# Mutating a minibinder against a lipocalin-like protein from Burkholderiales

The surface this binder covers on its target, a lipocalin-like protein from Burkholderiales, is mostly β-strand, with nonpolar side chains in the middle and charged residues and loops around them. The 77-residue minibinder lays its second and third helices across it. All structures and binding effects here are computed rather than observed.

Target sequence: MTKLSRQVPGLTALSIFVAIGMQPLASCAASLRDQIVGRWEPVSQYVDQNGKRLEPFGAQPKGSVVYDASGHFVSVLQRGTLPRFASNNRATGSAEENKAIVQGSIAYFGTYTIDEHQRKLSMHFDGSTYPNWDGTDQVRPIELSGDELHIVVPAASIGGGVGHLFLRRAKDGFGK

Starting binder: SEEEKKLIAELKKLKEAVENGEISASEGLRQLAKIMEKLPDNASDELLEAFDEAHQVAFAAFRKAEAEEAESDSDSQ

Co-folded model of the target and the binder:
């Protein structure tokens, strides 16, 4: 049983040396601005109101959050399930259906910038399904590590608490 | 500048309040975001350093509080 020294075929020493010399410099050049570009999916979201945790989108939120390379964002977040319109017509929902869908979803879009040093996301809202954000600016502290992004929403649209949005990079090729 | 000196003092106070547990990590991050809104485009190195320290402390405190809550929930079940 002396086969522990077996080498894996296909590993080339030249490729390793070139990659080592270039990869450390390239890795150091990857900026937060570059890393945030792509599509992200929610892992969890909650609002902290003085230690009380609210989950407006439930334990299993779904959605899509996109930051493009040109400085535009689009975000859609919702509860994992929303009531269907019984009438099959979004113009004729019951009051309960309309309330549940409004309270269980949010979408917004606009322009953004990244400050690399402060790890902050600056956003200008061109439009939102929470219209009180239309035309406003927000600054959101962020932390990005690998494929995980944490966005802090200092004044959540629900109750003025602190929102915490945890995202994971989508595997659909958008962020490649 | 006097505006930058005020911001540096705010950041140091925020960092200490979070470190000492006088405010929650979430409240610390809220206050950090308010200071972020006031940062000038040409902020001095001293101001940027004070901000980076407060940022690191606030997020570290948040991660610590999350880990303690998860641990407590597991123990209490």
């Amino acid at each position: 049983m002396t086969k522990l020294s077996r080498q894996v075929p296909g590993l080339t020493a030249l490729s390793i040396f070139v990659a080592i010399g270039m990869q450390p410099l390239a890795s150091c050049a990857a900026s937060l601005r570059d890393q945030i570009v792509g599509r992200w999916e929610p892992v969890s979201q909650y609002v902290d109101q003085n230690g009380k945790r609210l989950e407006p989108f439930g334990a299993q939120p779904k959605g899509s959050v996109v930051y493009d390379a040109s400085g535009h964002f689009v975000s859609v977040l919702q509860r994992g399930t929303l009531p269907r319109f019984a009438s099959n017509n979004r113009a004729t929902g019951s009051a309960e259906e309309n309330k549940a869908i409004v309270q269980g979803s949010i979408a917004y879009f606009g322009t953004y910038t990244i400050d690399e040093h402060q790890r902050k996301l600056s956003m200008h809202f061109d439009g939102s399904t929470y219209p009180n954000w239309d035309g406003t600016d927000q600054v959101r502290p962020i932390e990005l590590s690998g494929d995980e992004l944490h966005i802090v929403v200092p004044a959540a649209s629900i109750g003025g608490g602190v929102g915490h949005l945890f995202l994971r990079r989508a595997k659909d090729g958008f962020g490649k | 500048s006097e505006e930058e000196k005020k911001l540096i003092a705010e950041l140091k106070k925020l960092k200490e309040a979070v470190e000492n547990g006088e405010i929650s990590a979430s409240e610390g991050l809220r206050q950090l975001a308010k200071i972020m809104e006031k940062l000038p485009d040409n902020a001095s190195d001293e101001l940027l350093e004070a901000f980076d320290e407060a940022h690191q402390v606030a997020f570290a405190a948040f991660r610590k509080a999350e880990a303690e809550e998860a641990e407590s929930d597991s123990d209490s079940q």

Each variant is built on, and compared with, the best design so far, which I call the reference. Mutations are always in the binder.

## M36D

M36, in helix 2, rests against target K120, V139 and P141, and its backbone hydrogen-bonds to K120. With M36D, predicted affinity falls sharply. The model finds no reliable docking arrangement, probably because a short, charged aspartate covers valine and proline poorly.

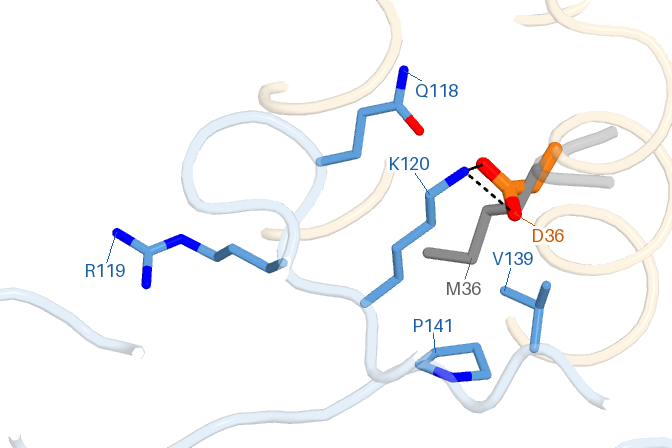
M36D near target K120, V139 and P141, with the old side chain gray, the new one orange and target residues blue. These views use one predicted model apiece and draw its polar contacts as dashes; a bond that most other predictions lack is treated as absent in the text.

## M36N

The same methionine, lying over target V139 and P141, now becomes asparagine. Modelling places M36N far below the reference, again without a dependable pose. Asparagine is neutral, so the shared problem is likely the loss of a long nonpolar side chain.

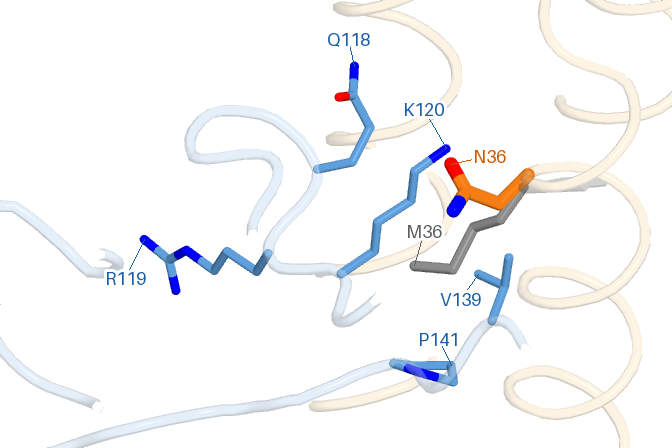
M36N laid onto the reference pose, beside target K120, V139 and P141.

## R30Q and F59L

R30 in helix 2 leans on target P154 and V162, while F59 in helix 3 touches target P141, I142, E143, H150 and V152. The pair is predicted to be a major setback, and its placement is uncertain. Both replacements are smaller and may leave gaps, but their effects can't be separated.

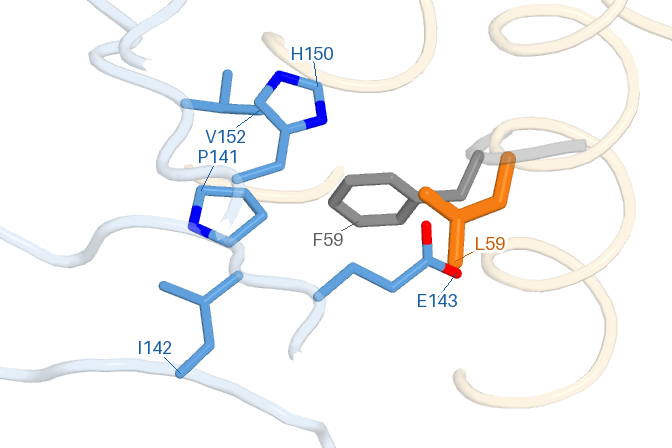
F59L laid onto the reference pose, among target P141, I142, E143, H150 and V152.

## L29F and H55E

L29 in helix 2 contacts target V152, and H55 in helix 3 contacts target R119. By the model's reckoning, this variant binds more weakly than the reference.

F29 adds target P141 and H164, E55 trades R119 for P141 and a salt bridge to K120, and binder F51 also reaches K120. However, binder A33 and M36 lose P141, and M36 loses its backbone hydrogen bond. The new contacts seem to displace useful ones, though either mutation could be responsible.

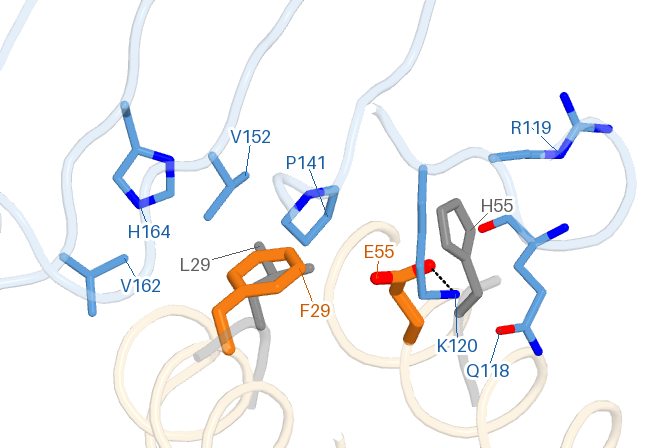
L29F and H55E with target R119, K120, P141, V152 and H164.

## S26A and F62M

S26 in helix 2 hydrogen-bonds to target D48 and H164 and touches V162. F62 in helix 3 sits against target H150, H164 and F166. The predicted result is a large loss of affinity, with no convincing complex. A hydrogen-bonding hydroxyl and an aromatic ring disappear together, and either could matter.

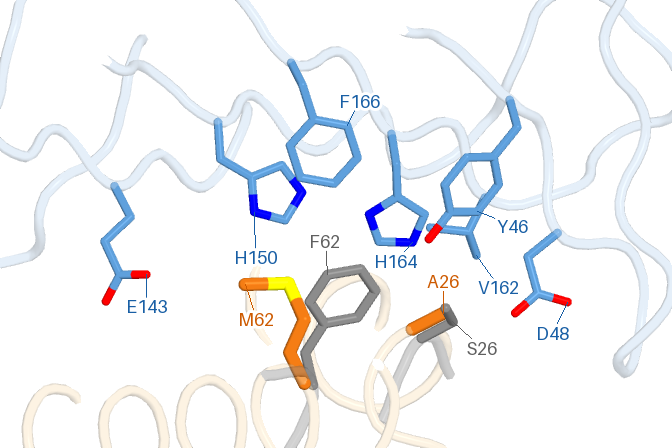
S26A and F62M laid onto the reference pose, near target D48, H150, H164 and F166.

## H55W

Here H55, which lies against target R119, becomes tryptophan. H55W ranks below the reference in predicted binding. W55 keeps R119 and adds target E143, while binder E69 picks up target R53 and binder L48 leaves target H117. The contacts don't clearly explain the drop, although the bulky indole may fit awkwardly.

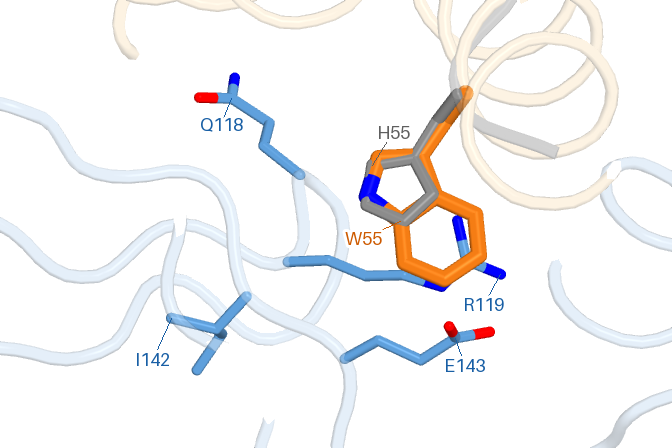
H55W near target R119 and E143, with the old binder laid onto the new pose.

## E49Y

E49, in helix 3, has no lasting contact with the target. The model expects E49Y to be a severe setback and cannot place it with confidence. Contacts offer no explanation, so the effect may be indirect, through the binder's fold or charge.

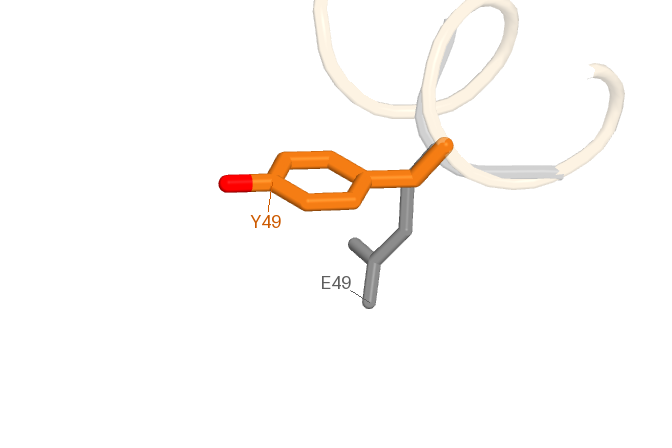
E49Y laid onto the reference pose, with no target residue close enough to draw.

## A33L

A33, in helix 2, fits against two target prolines, P141 and P154. The A33L variant is modelled as a much weaker binder, with no settled pose. There is probably room for a methyl group here, while leucine would push the helix away.

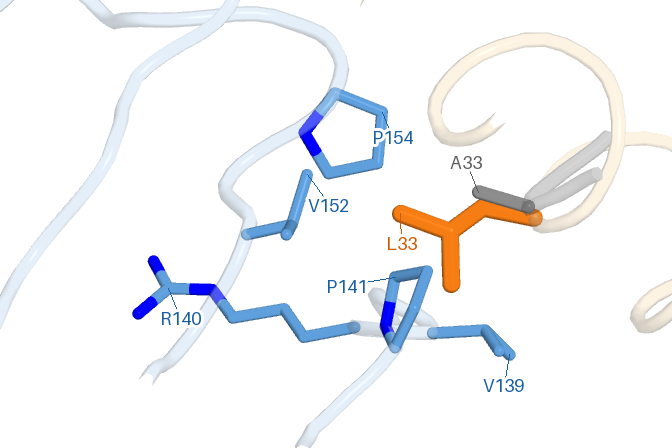
A33L laid onto the reference pose, near target V139, P141, V152 and P154.

## D52A

D52 is another helix 3 residue without a persistent partner on the target. D52A brings a steep drop in predicted affinity, and the docking becomes unreliable. No lost contact accounts for this, though the acid might complement nearby positive charge on the target.

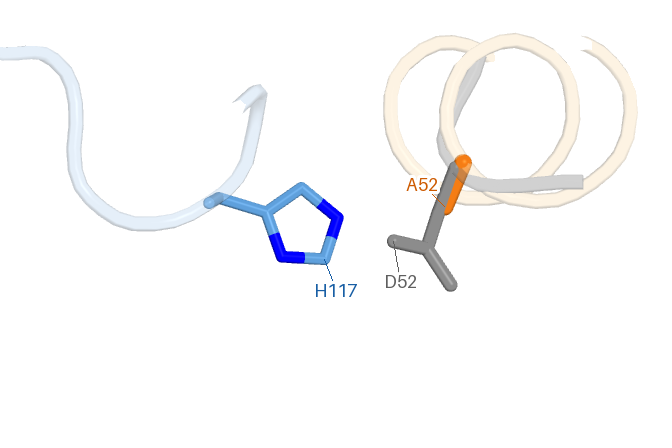
D52A laid onto the reference pose, near target H117.

## E49N and F62Q

E49 makes no steady target contact, whereas F62 lies against target H150, H164 and F166. The calculation puts this pair well below the reference and yields no trustworthy pose. Glutamine is plausibly a poor substitute among those rings, but E49Y alone also does badly, so F62Q can't take all the blame.

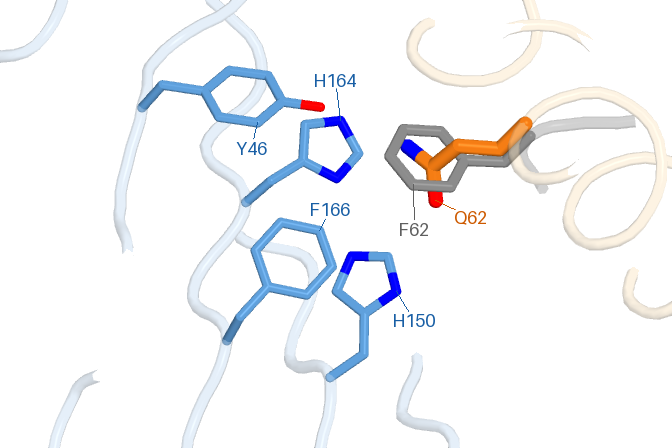
F62Q laid onto the reference pose, beside target Y46, H150, H164 and F166.

## S26T

S26 bonds to target D48 and H164, and threonine keeps its hydroxyl while adding a methyl. S26T is likely a big step backward in the model, which no longer docks it reliably. The branch may crowd the site or turn the hydroxyl away from its partners.

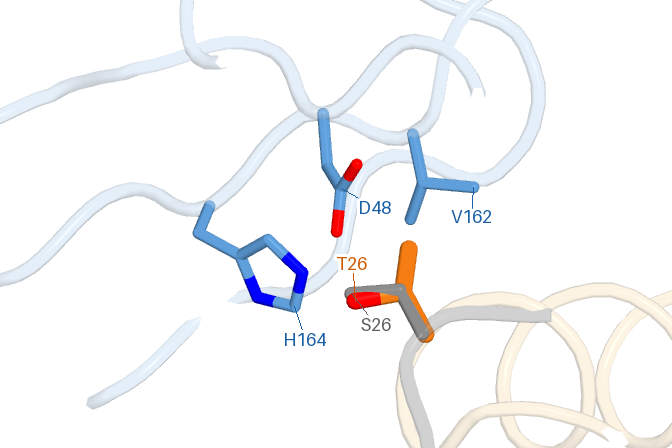
S26T laid onto the reference pose, beside target D48, V162 and H164.

## H55Y

H55, resting on target R119, becomes tyrosine this time. The model rates H55Y a far stronger binder, and it becomes the reference.

Y55 keeps R119 and hydrogen-bonds to the backbone of target I142. Binder E69 gains target R53 and binder L48 loses target H117, but both changes also occur with tryptophan. The likely advantage is therefore a hydroxyl that reaches the strand backbone, a bond not seen with histidine, glutamate or tryptophan.

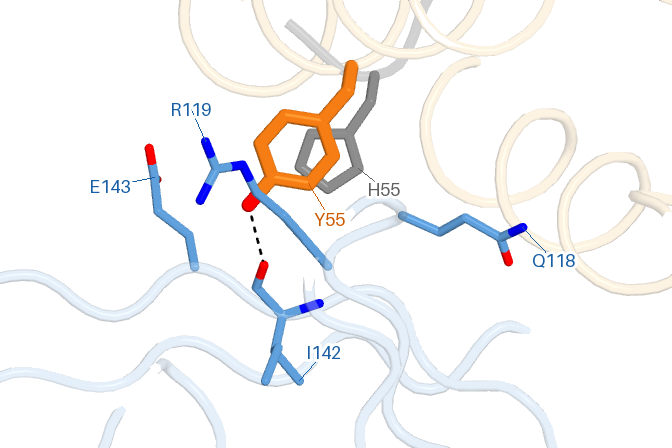
H55Y with target Q118, R119, I142 and E143.

## R30K

R30 lies across target P154 and V162, and lysine preserves its charge. Predicted affinity goes down with R30K. K30 keeps both contacts, binder L48 regains target H117, and binder E69 forms a salt bridge with target R53, so the contacts don't explain the loss. Arginine's broad, flat end may simply cover this spot better.

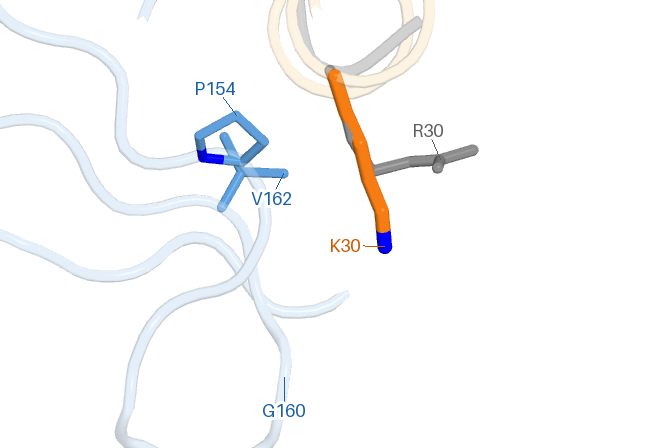
R30K with target P154, G160 and V162.

## A43L

A43 sits in the loop between helices 2 and 3, with no steady hold on the target. Modelling places A43L above the reference, so it is carried forward with H55Y. L43 now touches target Q118, suggesting that the longer side chain fills space that alanine leaves open.

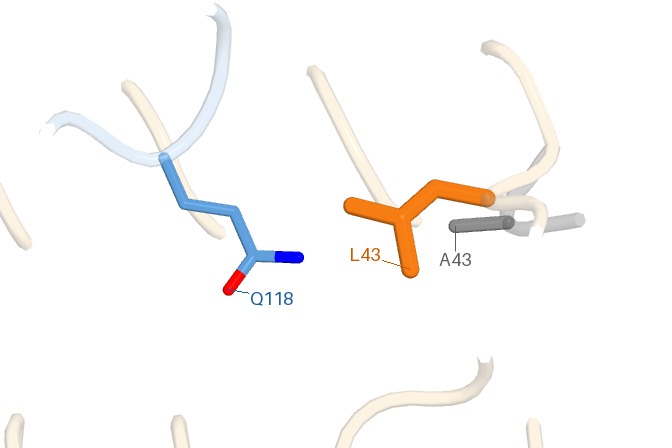
A43L next to target Q118.

## R30N and F59L

R30 covers target P154 and V162, and F59 spans the target surface formed by P141, I142, E143, H150 and V152. This pair is expected to be a serious setback, and no credible pose emerges. F59L is common to both poorly ranked pairs, but even R30K costs something alone, so both positions remain suspects.

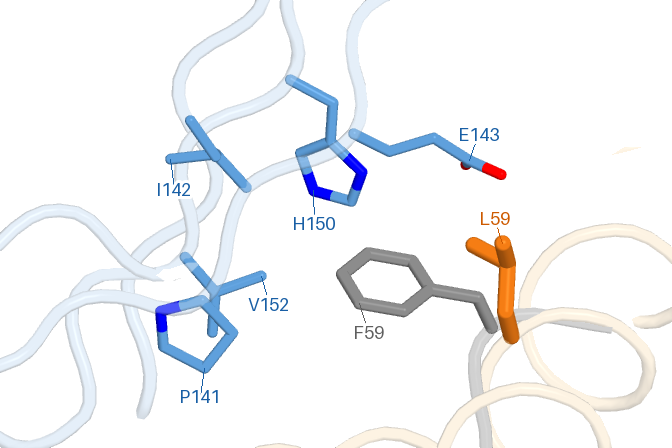
F59L laid onto the reference pose, facing target P141, I142, E143, H150 and V152.

## L48Q and F51H

In the current reference, these helix 3 residues meet a target loop, with L48 against H117 and F51 against Q118. By the model's estimate, the variant is a stronger binder, and both mutations join the reference.

Q48 and H51 keep those contacts and hydrogen-bond to the backbones of H117 and Q118, respectively. The backbone of binder P40 also bonds to Q118, while binder E69 lets go of target R53. Polar side chains appear to suit the loop's available backbone groups, though the credit belongs to the pair.

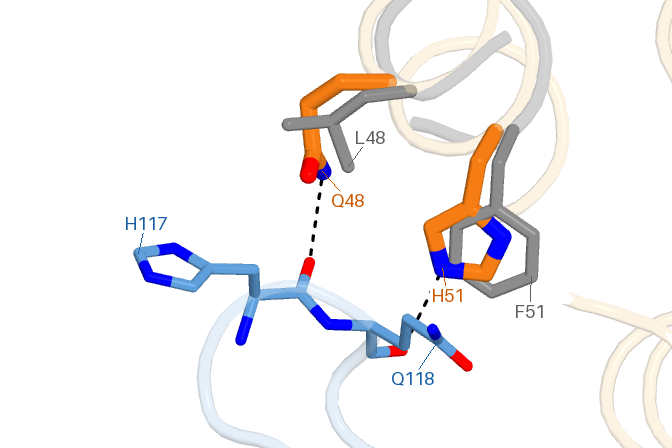
L48Q and F51H with target H117 and Q118.

## L43F

L43, in the binder's loop, touches target Q118. L43F leads to a loss of predicted affinity, so leucine stays. F43 contacts the same residue and gains no other partner. Leucine may already fill the space, leaving a rigid ring harder to accommodate.

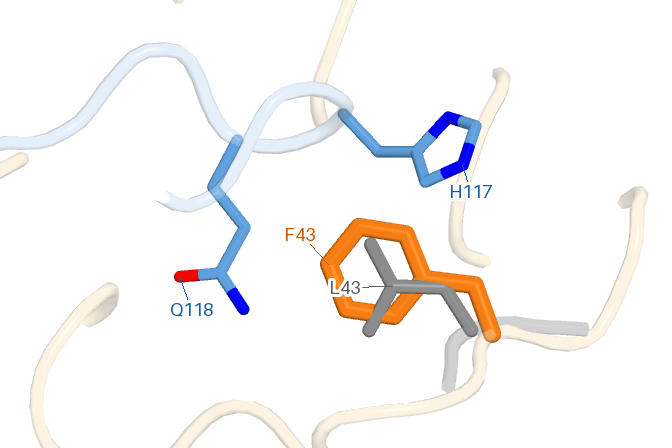
L43F with target H117 and Q118.

## The resulting design

The best design carries A43L, L48Q, F51H and H55Y. It is predicted to bind far better than the start, with a confidently modelled interface.

Its sequence: SEEEKKLIAELKKLKEAVENGEISASEGLRQLAKIMEKLPDNLSDELQEAHDEAYQVAFAAFRKAEAEEAESDSDSQ

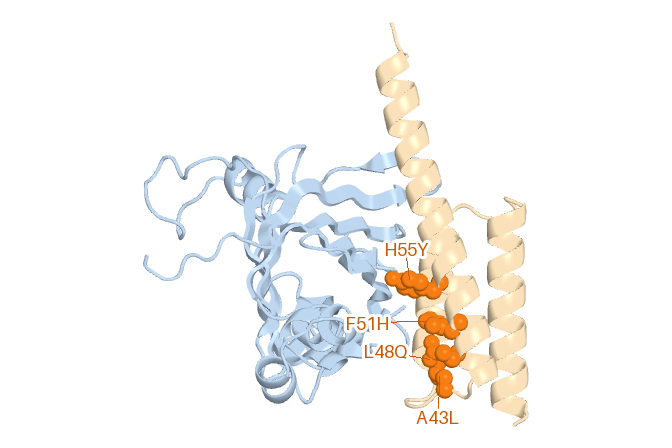
The final complex, with the target pale blue, the binder pale orange and side chains that differ from the start as orange spheres.

## What this target wants from a binder

Along helix 2, the predictions favor close fit: serine at 26 for target D48 and H164, arginine at 30 over P154 and V162, alanine at 33 against the prolines, and nonpolar methionine at 36 over V139 and P141.

Along helix 3, they most clearly favor tyrosine at 55, bonded to the backbone of target I142. Binder F59 and F62 make broad contacts across the strands and look worth keeping, though neither is mutated alone. Binder R63 and E66 form salt bridges with target E143 and R53, but their importance is untested. At the target's H117 and Q118 loop, the predictions favor leucine at 43, plus glutamine at 48 and histidine at 51 together.

They argue against extra bulk at 26 and 33, short polar residues at 36, lysine at 30, phenylalanine at 43 and tryptophan at 55. They also favor leaving binder E49 and D52 in place, even though neither steadily touches the target.